Engineer: The target is HNS binding protein: MAMTKRMRVSFSLGAVLSTEDVDHFKKSLCKLSRKVLNGENTTGLERKMVEVGATEGLEAVVELVIKKGIVDGLKEDLSSYADKPSFGDFRVEFKQ

The starting design is a 67-residue minibinder: HLSIAEQRKILIDAFWDALDEWENAGGDEEKKRAAAERMESALAKLRAIGSYKYAKTMAGLMKFLTN

Predicted structure:
């Protein structure tokens, strides 16, 4: 008889971006913004980053990228532990 | 005779050229102000040809790109 287990996992993270990290991110977003606005071939995430940067600012873009990286990394790592993993919605909340 | 799309491309390029001038001004505040004025002029011209979404996006980006 097969067995199915459902679980909820929660944890907290802290991260510090140096002034240099922030400046690099700003310059990278500028280059991406030029690419998107010039009509070059870009991904949906890249276009979302430019839209979020324009409407919500650089901090919101950083949060978007961190969330995407964490979710994708967790899916990849956790998929190695089961034959048929399924994931519910990933919930990431950013605090001051 | 330039299409709206061609005029938009020229204005977007003018905006980015002005940002490059702003970044290359060093500590020269007069050059930074002149470059920022040219960026705003490009945005106003984009609005004048009906490219409102482009102008809105670029105006939002300008707020953090020139800090």
């Amino acid at each position: 008889m097969a067995m199915t287990k459902r679980m909820r996992v929660s944890f907290s993270l802290g991260a510090v971006l140096s002034t240099e990290d922030v400046d690099h991110f700003k310059k990278s977003l500028c280059k991406l913004s030029r690419k998107v606005l010039n009509g070059e071939n870009t991904t949906g995430l890249e276009r979302k980053m430019v839209e979020v940067g324009a409407t919500e600012g650089l901090e919101a873009v950083v949060e978007l990228v961190i969330k995407k990286g964490i979710v994708d990394g967790l899916k990849e790592d956790l998929s190695s532990y089961a034959d048929k993993p399924s994931f519910g919605d990933f919930r990431v909340e950013f605090k001051q | 005779h330039l299409s709206i799309a061609e005029q938009r491309k020229i204005l977007i390029d003018a905006f980015w050229d002005a940002l490059d001038e702003w970044e290359n001004a060093g500590g020269d505040e007069e050059k930074k102000r002149a470059a920022a004025e040219r960026m705003e002029s490009a945005l106003a011209k984009l609005r004048a040809i009906g490219s409102y979404k482009y102008a809105k996006t670029m105006a939002g980006l300008m707020k953090f790109l020139t800090n």

Where do they meet?

Analyst: Binder helices 1 and 3 face a mostly helical site, spanning target K26 to N38 and V50 to L58. It mixes positive charges, such as K26 and R34, with nonpolar surface at C30, L37 and A54. All structures and binding effects here are computed predictions, not experimental measurements.

Engineer: What does G60W do?

Analyst: Binder G60, in helix 3, only grazes target G53 and A54. Predicted binding is greatly reduced. The mutant has no reliable pose, perhaps because tryptophan crowds the closely approaching helices.

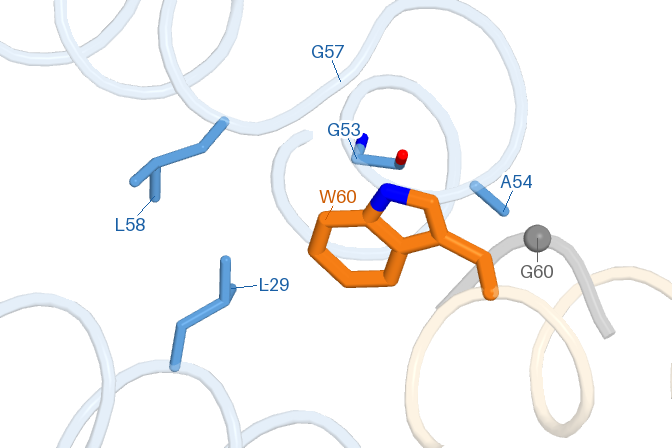
G60W near target G53, A54 and G57, with the old side chain gray, the new one orange and target residues blue. These views use one predicted model apiece and draw its polar contacts as dashes; a bond that most other predictions lack is treated as absent in the text.

Engineer: And G60K?

Analyst: Replacing the same lightly touching glycine with lysine also sharply reduces predicted binding. No dependable pose emerges, suggesting that even a flexible side chain lacks room.

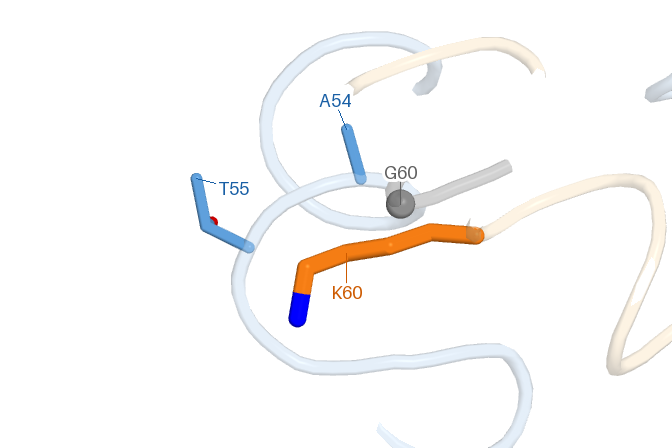
G60K beside target A54 and T55.

Engineer: What about N67W?

Analyst: N67, in the binder's terminal loop, makes a backbone hydrogen bond with target K26. Predicted binding is reduced. The placement becomes uncertain, so the contacts offer no explanation.

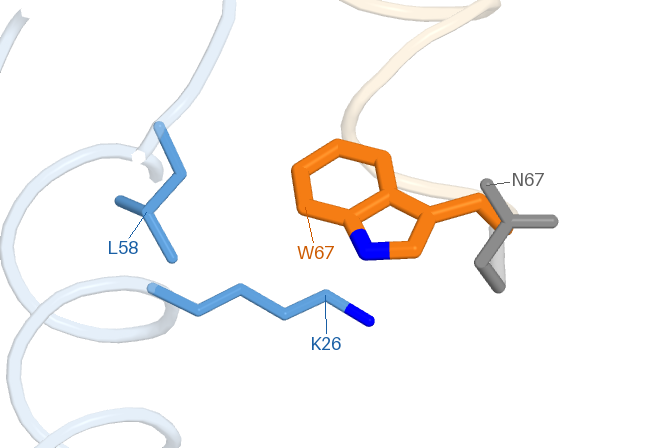
N67W with target K26 and L58.

Engineer: How does D20Q fare?

Analyst: Binder D20, in helix 1, forms a salt bridge with target R34. Predicted binding is essentially unchanged, so the start remains the running best. Q20 finds no lasting partner and binder F64 loses its packing. In possible compensation, binder D13 engages target R34 and N38, and binder I12 meets target L37.

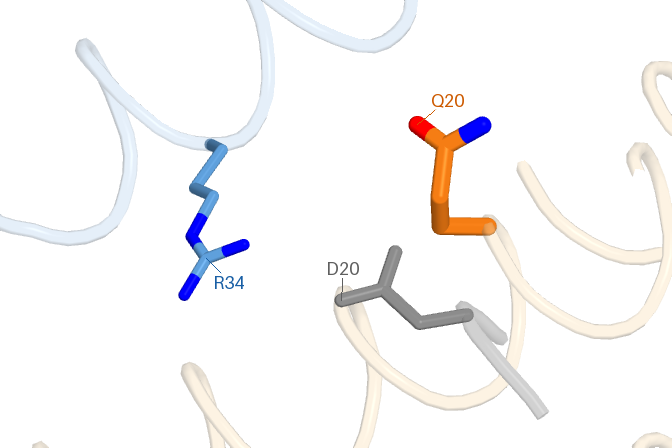
D20Q beside target R34.

Engineer: And D20V?

Analyst: This removes the same salt bridge and leaves predicted binding about level. Valine makes no stable contact, and the same shifts follow elsewhere. Target R34 seems able to use another acidic partner.

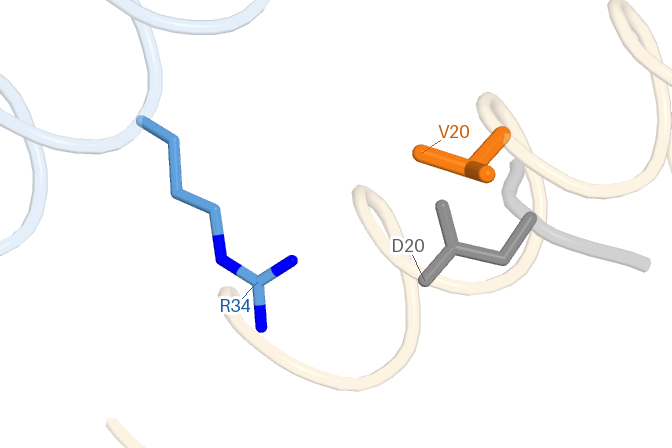
D20V beside target R34.

Engineer: What happens with L61K?

Analyst: Binder L61, in helix 3, rests against target A54. Predicted binding is greatly reduced. There is no trustworthy pose, plausibly because burying a charge against nonpolar surface is costly.

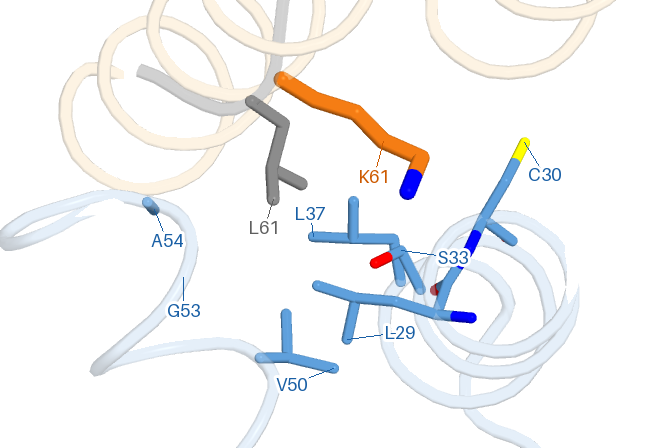
L61K overlaid on the earlier design's pose, near target V50, G53 and A54.

Engineer: What about F64W?

Analyst: Binder F64, in helix 3, lies against target K26, L29 and G53. Tryptophan reduces predicted binding. The pose is unresolved, and the larger ring may fit poorly.

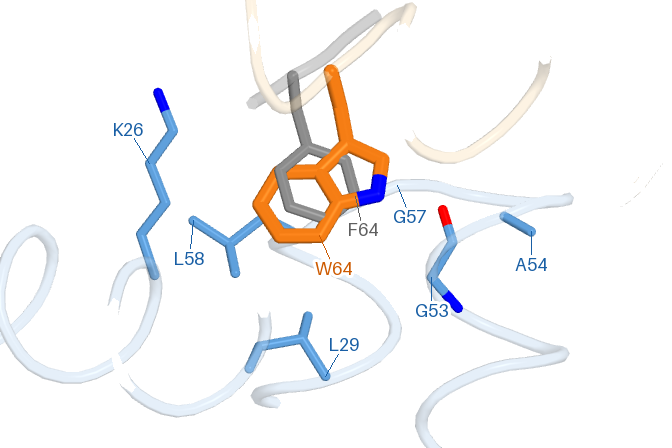
F64W with target K26, L29 and G53.

Engineer: And M58F?

Analyst: Binder M58, also in helix 3, contacts target L37. The result is a large reduction in predicted binding, with no convincing pose. A rigid ring probably cannot settle where flexible methionine does.

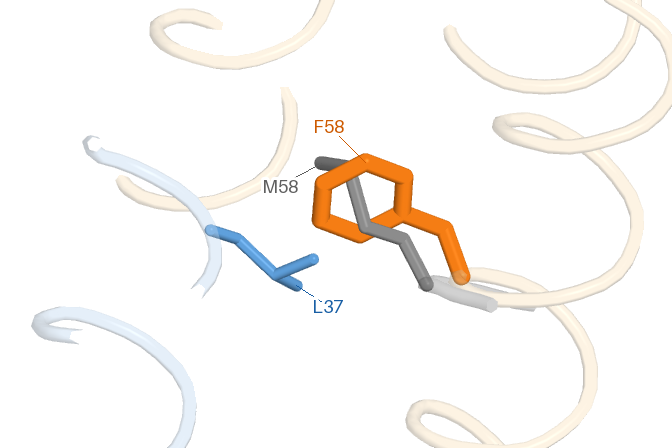
M58F beside target L37.

Engineer: What does F64N do?

Analyst: It removes the ring touching target K26, L29 and G53. Predicted binding is improved, making this the running best. N64 hydrogen-bonds to the backbone of target G53 and A54 and touches G57 in the adjoining loop, where an amide may suit exposed backbone.

The gain could also come from shifts elsewhere. Binder I12 meets target L37, and binder D13 takes over target R34 from D20 while bonding to target N38. Binder L65 and N67 lose their contacts with target C30 and K26, respectively.

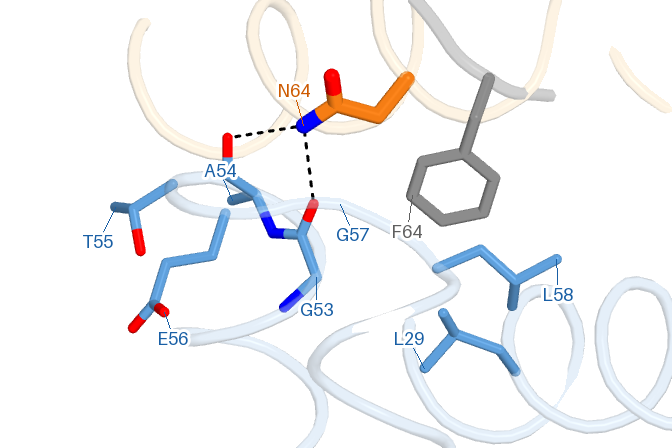
F64N near target G53, A54 and G57.

Engineer: How about W16Y on that background?

Analyst: Binder W16, in helix 1, now covers target C30, S33, R34 and L37. Tyrosine improves predicted binding and is carried forward. It keeps the packing against S33, R34 and L37 and adds a hydrogen bond to S33, so a ring with a hydroxyl may suit this partly polar patch. Binder L19 and L65 gain contacts with target C30 and L29, respectively, while binder E23 loses a salt bridge to target K26.

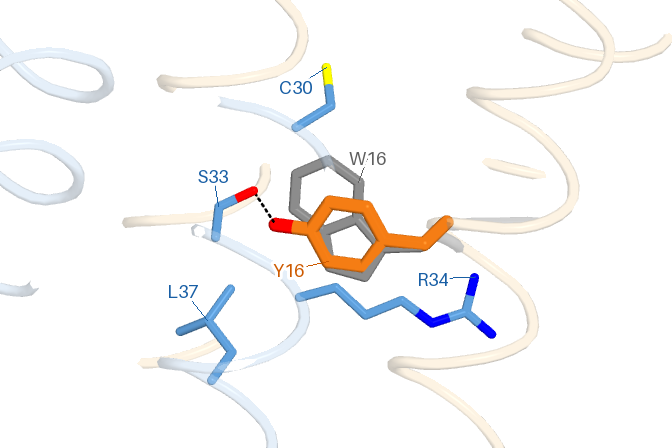
W16Y with target C30, S33, R34 and L37.

Engineer: What about D13N?

Analyst: Binder D13, in helix 1, has a salt bridge to target R34 and a hydrogen bond to N38. Predicted binding is about unchanged, and aspartate stays. Asparagine hydrogen-bonds to both, suggesting the charge is dispensable.

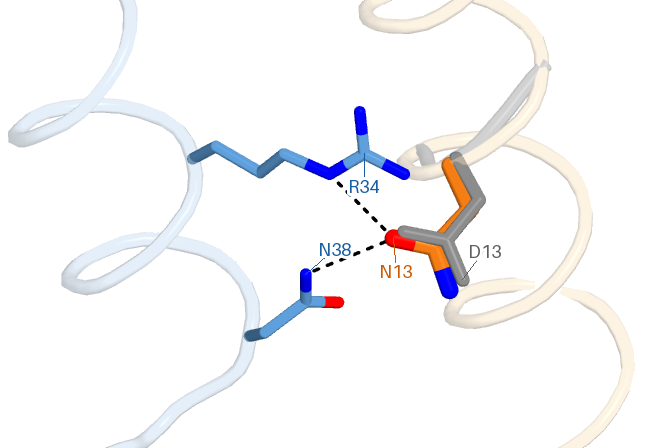
D13N beside target R34 and N38.

Engineer: And E23D?

Analyst: Binder E23, in helix 1, only brushes target K26, K27 and C30. Predicted binding holds roughly steady. The aspartate forms a salt bridge with K26 but sits near the target's own D23, so attraction and repulsion may cancel.

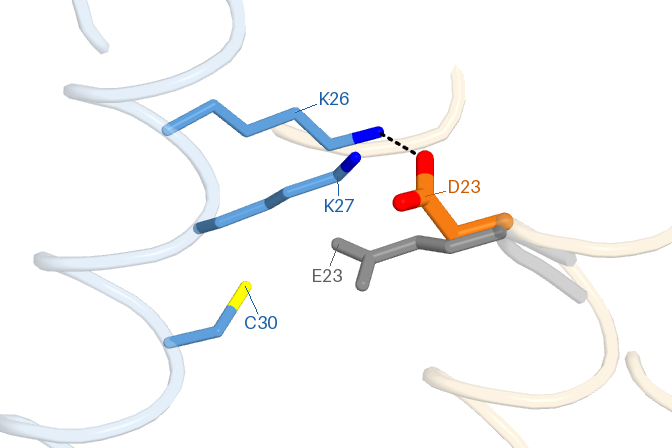
E23D with target K26, K27 and C30.

Engineer: How does G60R fare?

Analyst: Binder G60 still skims target G53 and A54. With arginine, predicted binding is reduced. R60 reaches A54, but binder L65 loses target K26 and L29, as though the added bulk displaces the helix.

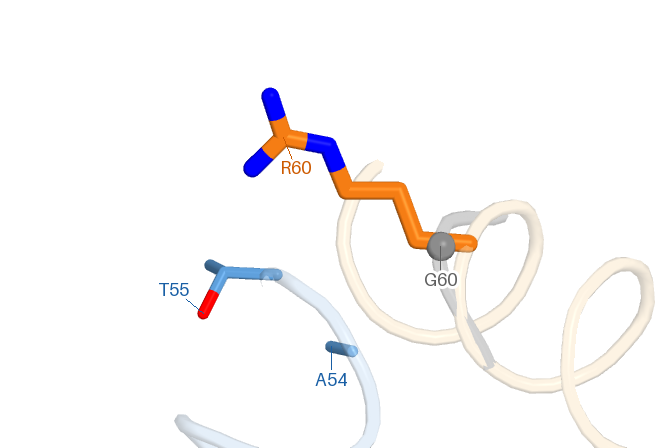
G60R beside target A54 and T55.

Engineer: What happens with T57Y?

Analyst: Binder T57, in helix 3, now sits against target L37. Predicted binding is greatly reduced. Tyrosine makes only glancing contact with target L37, E51 and A54, and binder L65 loses target L29. The ring is probably too large for threonine's place.

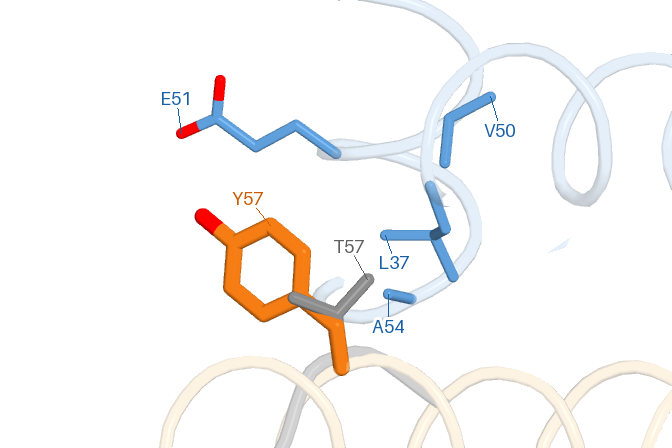
T57Y near target L37, E51 and A54.

Engineer: And G60M?

Analyst: Methionine replaces the glycine that grazes target G53 and A54, and predicted binding is reduced. M60 does contact A54, but all four replacements do worse than glycine, which points to limited space.

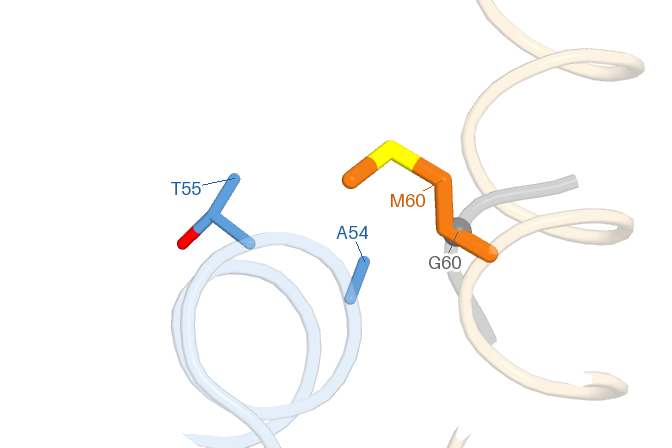
G60M beside target A54 and T55.

Engineer: What does N64P do?

Analyst: Binder N64 bonds to the backbone of target G53 and A54 and touches G57. There is no clear change in predicted binding. Proline leans on target L58, binder Y16 gains target C30, and binder N67 regains its backbone bond with target K26. These may offset the lost hydrogen bonds.

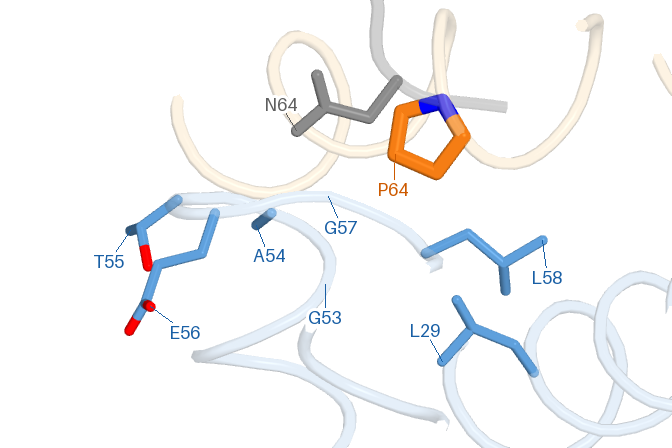
N64P near target G53, A54, G57 and L58.

Engineer: And the reversal, N64F?

Analyst: It gives up the same two backbone bonds. Predicted binding is effectively unchanged, so N64 stays. Phenylalanine touches target G57, and binder Y16 and N67 gain the same contacts as with proline. Asparagine's earlier advantage apparently depends on context, since it is not evident with Y16 present.

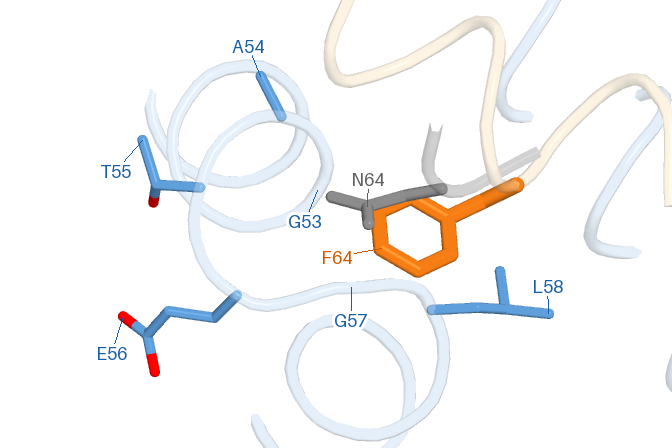
N64F near target G53, A54 and G57.

Engineer: What about E23L?

Analyst: Binder E23 has only faint contact with target K26, K27 and C30. Predicted binding is improved, and the mutation is kept. Leucine nestles against all three, probably matching the cysteine and the lysines' hydrocarbon stems. Binder N24 gains a hydrogen bond to target K27, although Y16 loses its bond to target S33 and L65 leaves target K26 and L29.

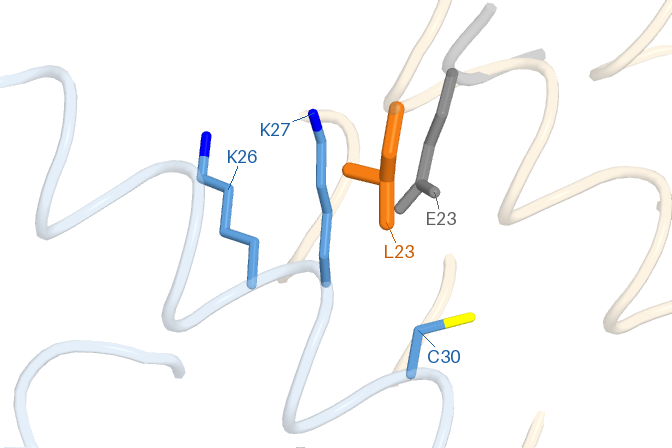
E23L with target K26, K27 and C30.

Engineer: Which design is best overall?

Analyst: W16Y/E23L/F64N, with a confidently modelled interface and greatly improved predicted binding over the start: HLSIAEQRKILIDAFYDALDEWLNAGGDEEKKRAAAERMESALAKLRAIGSYKYAKTMAGLMKNLTN

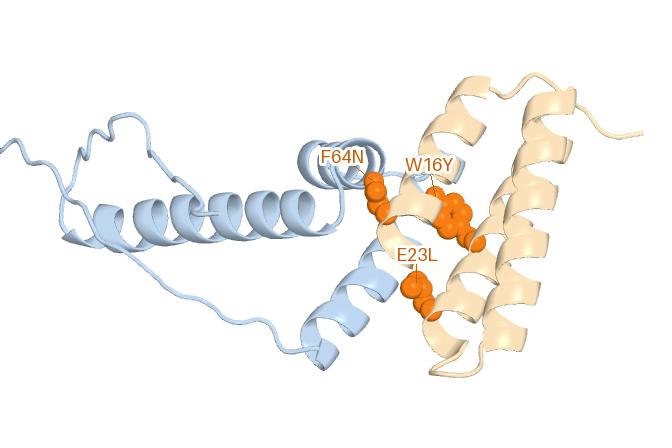
The final complex, with the target pale blue, the binder pale orange and side chains that differ from the start as orange spheres.

Engineer: What does this target want from a binder?

Analyst: The predictions favor enclosing target L37 with binder I12, Y16, Y54, T57 and M58. Along binder helix 1, they prefer tyrosine to tryptophan at 16, and leucine to an acid at 23, where it joins L19 on target C30. Binder D13 and D17 pair with target R34, though a neutral amide serves about as well at 13.

On binder helix 3, they favor a close fit against target G53 and A54, with glycine at 60 and nonpolar leucine at 61. Position 64 is more tolerant, with asparagine, proline and phenylalanine comparable alongside Y16. The predictions argue against long or bulky side chains at 60, aromatic replacements at 57 or 58, lysine at 61, and tryptophan at 64 or 67.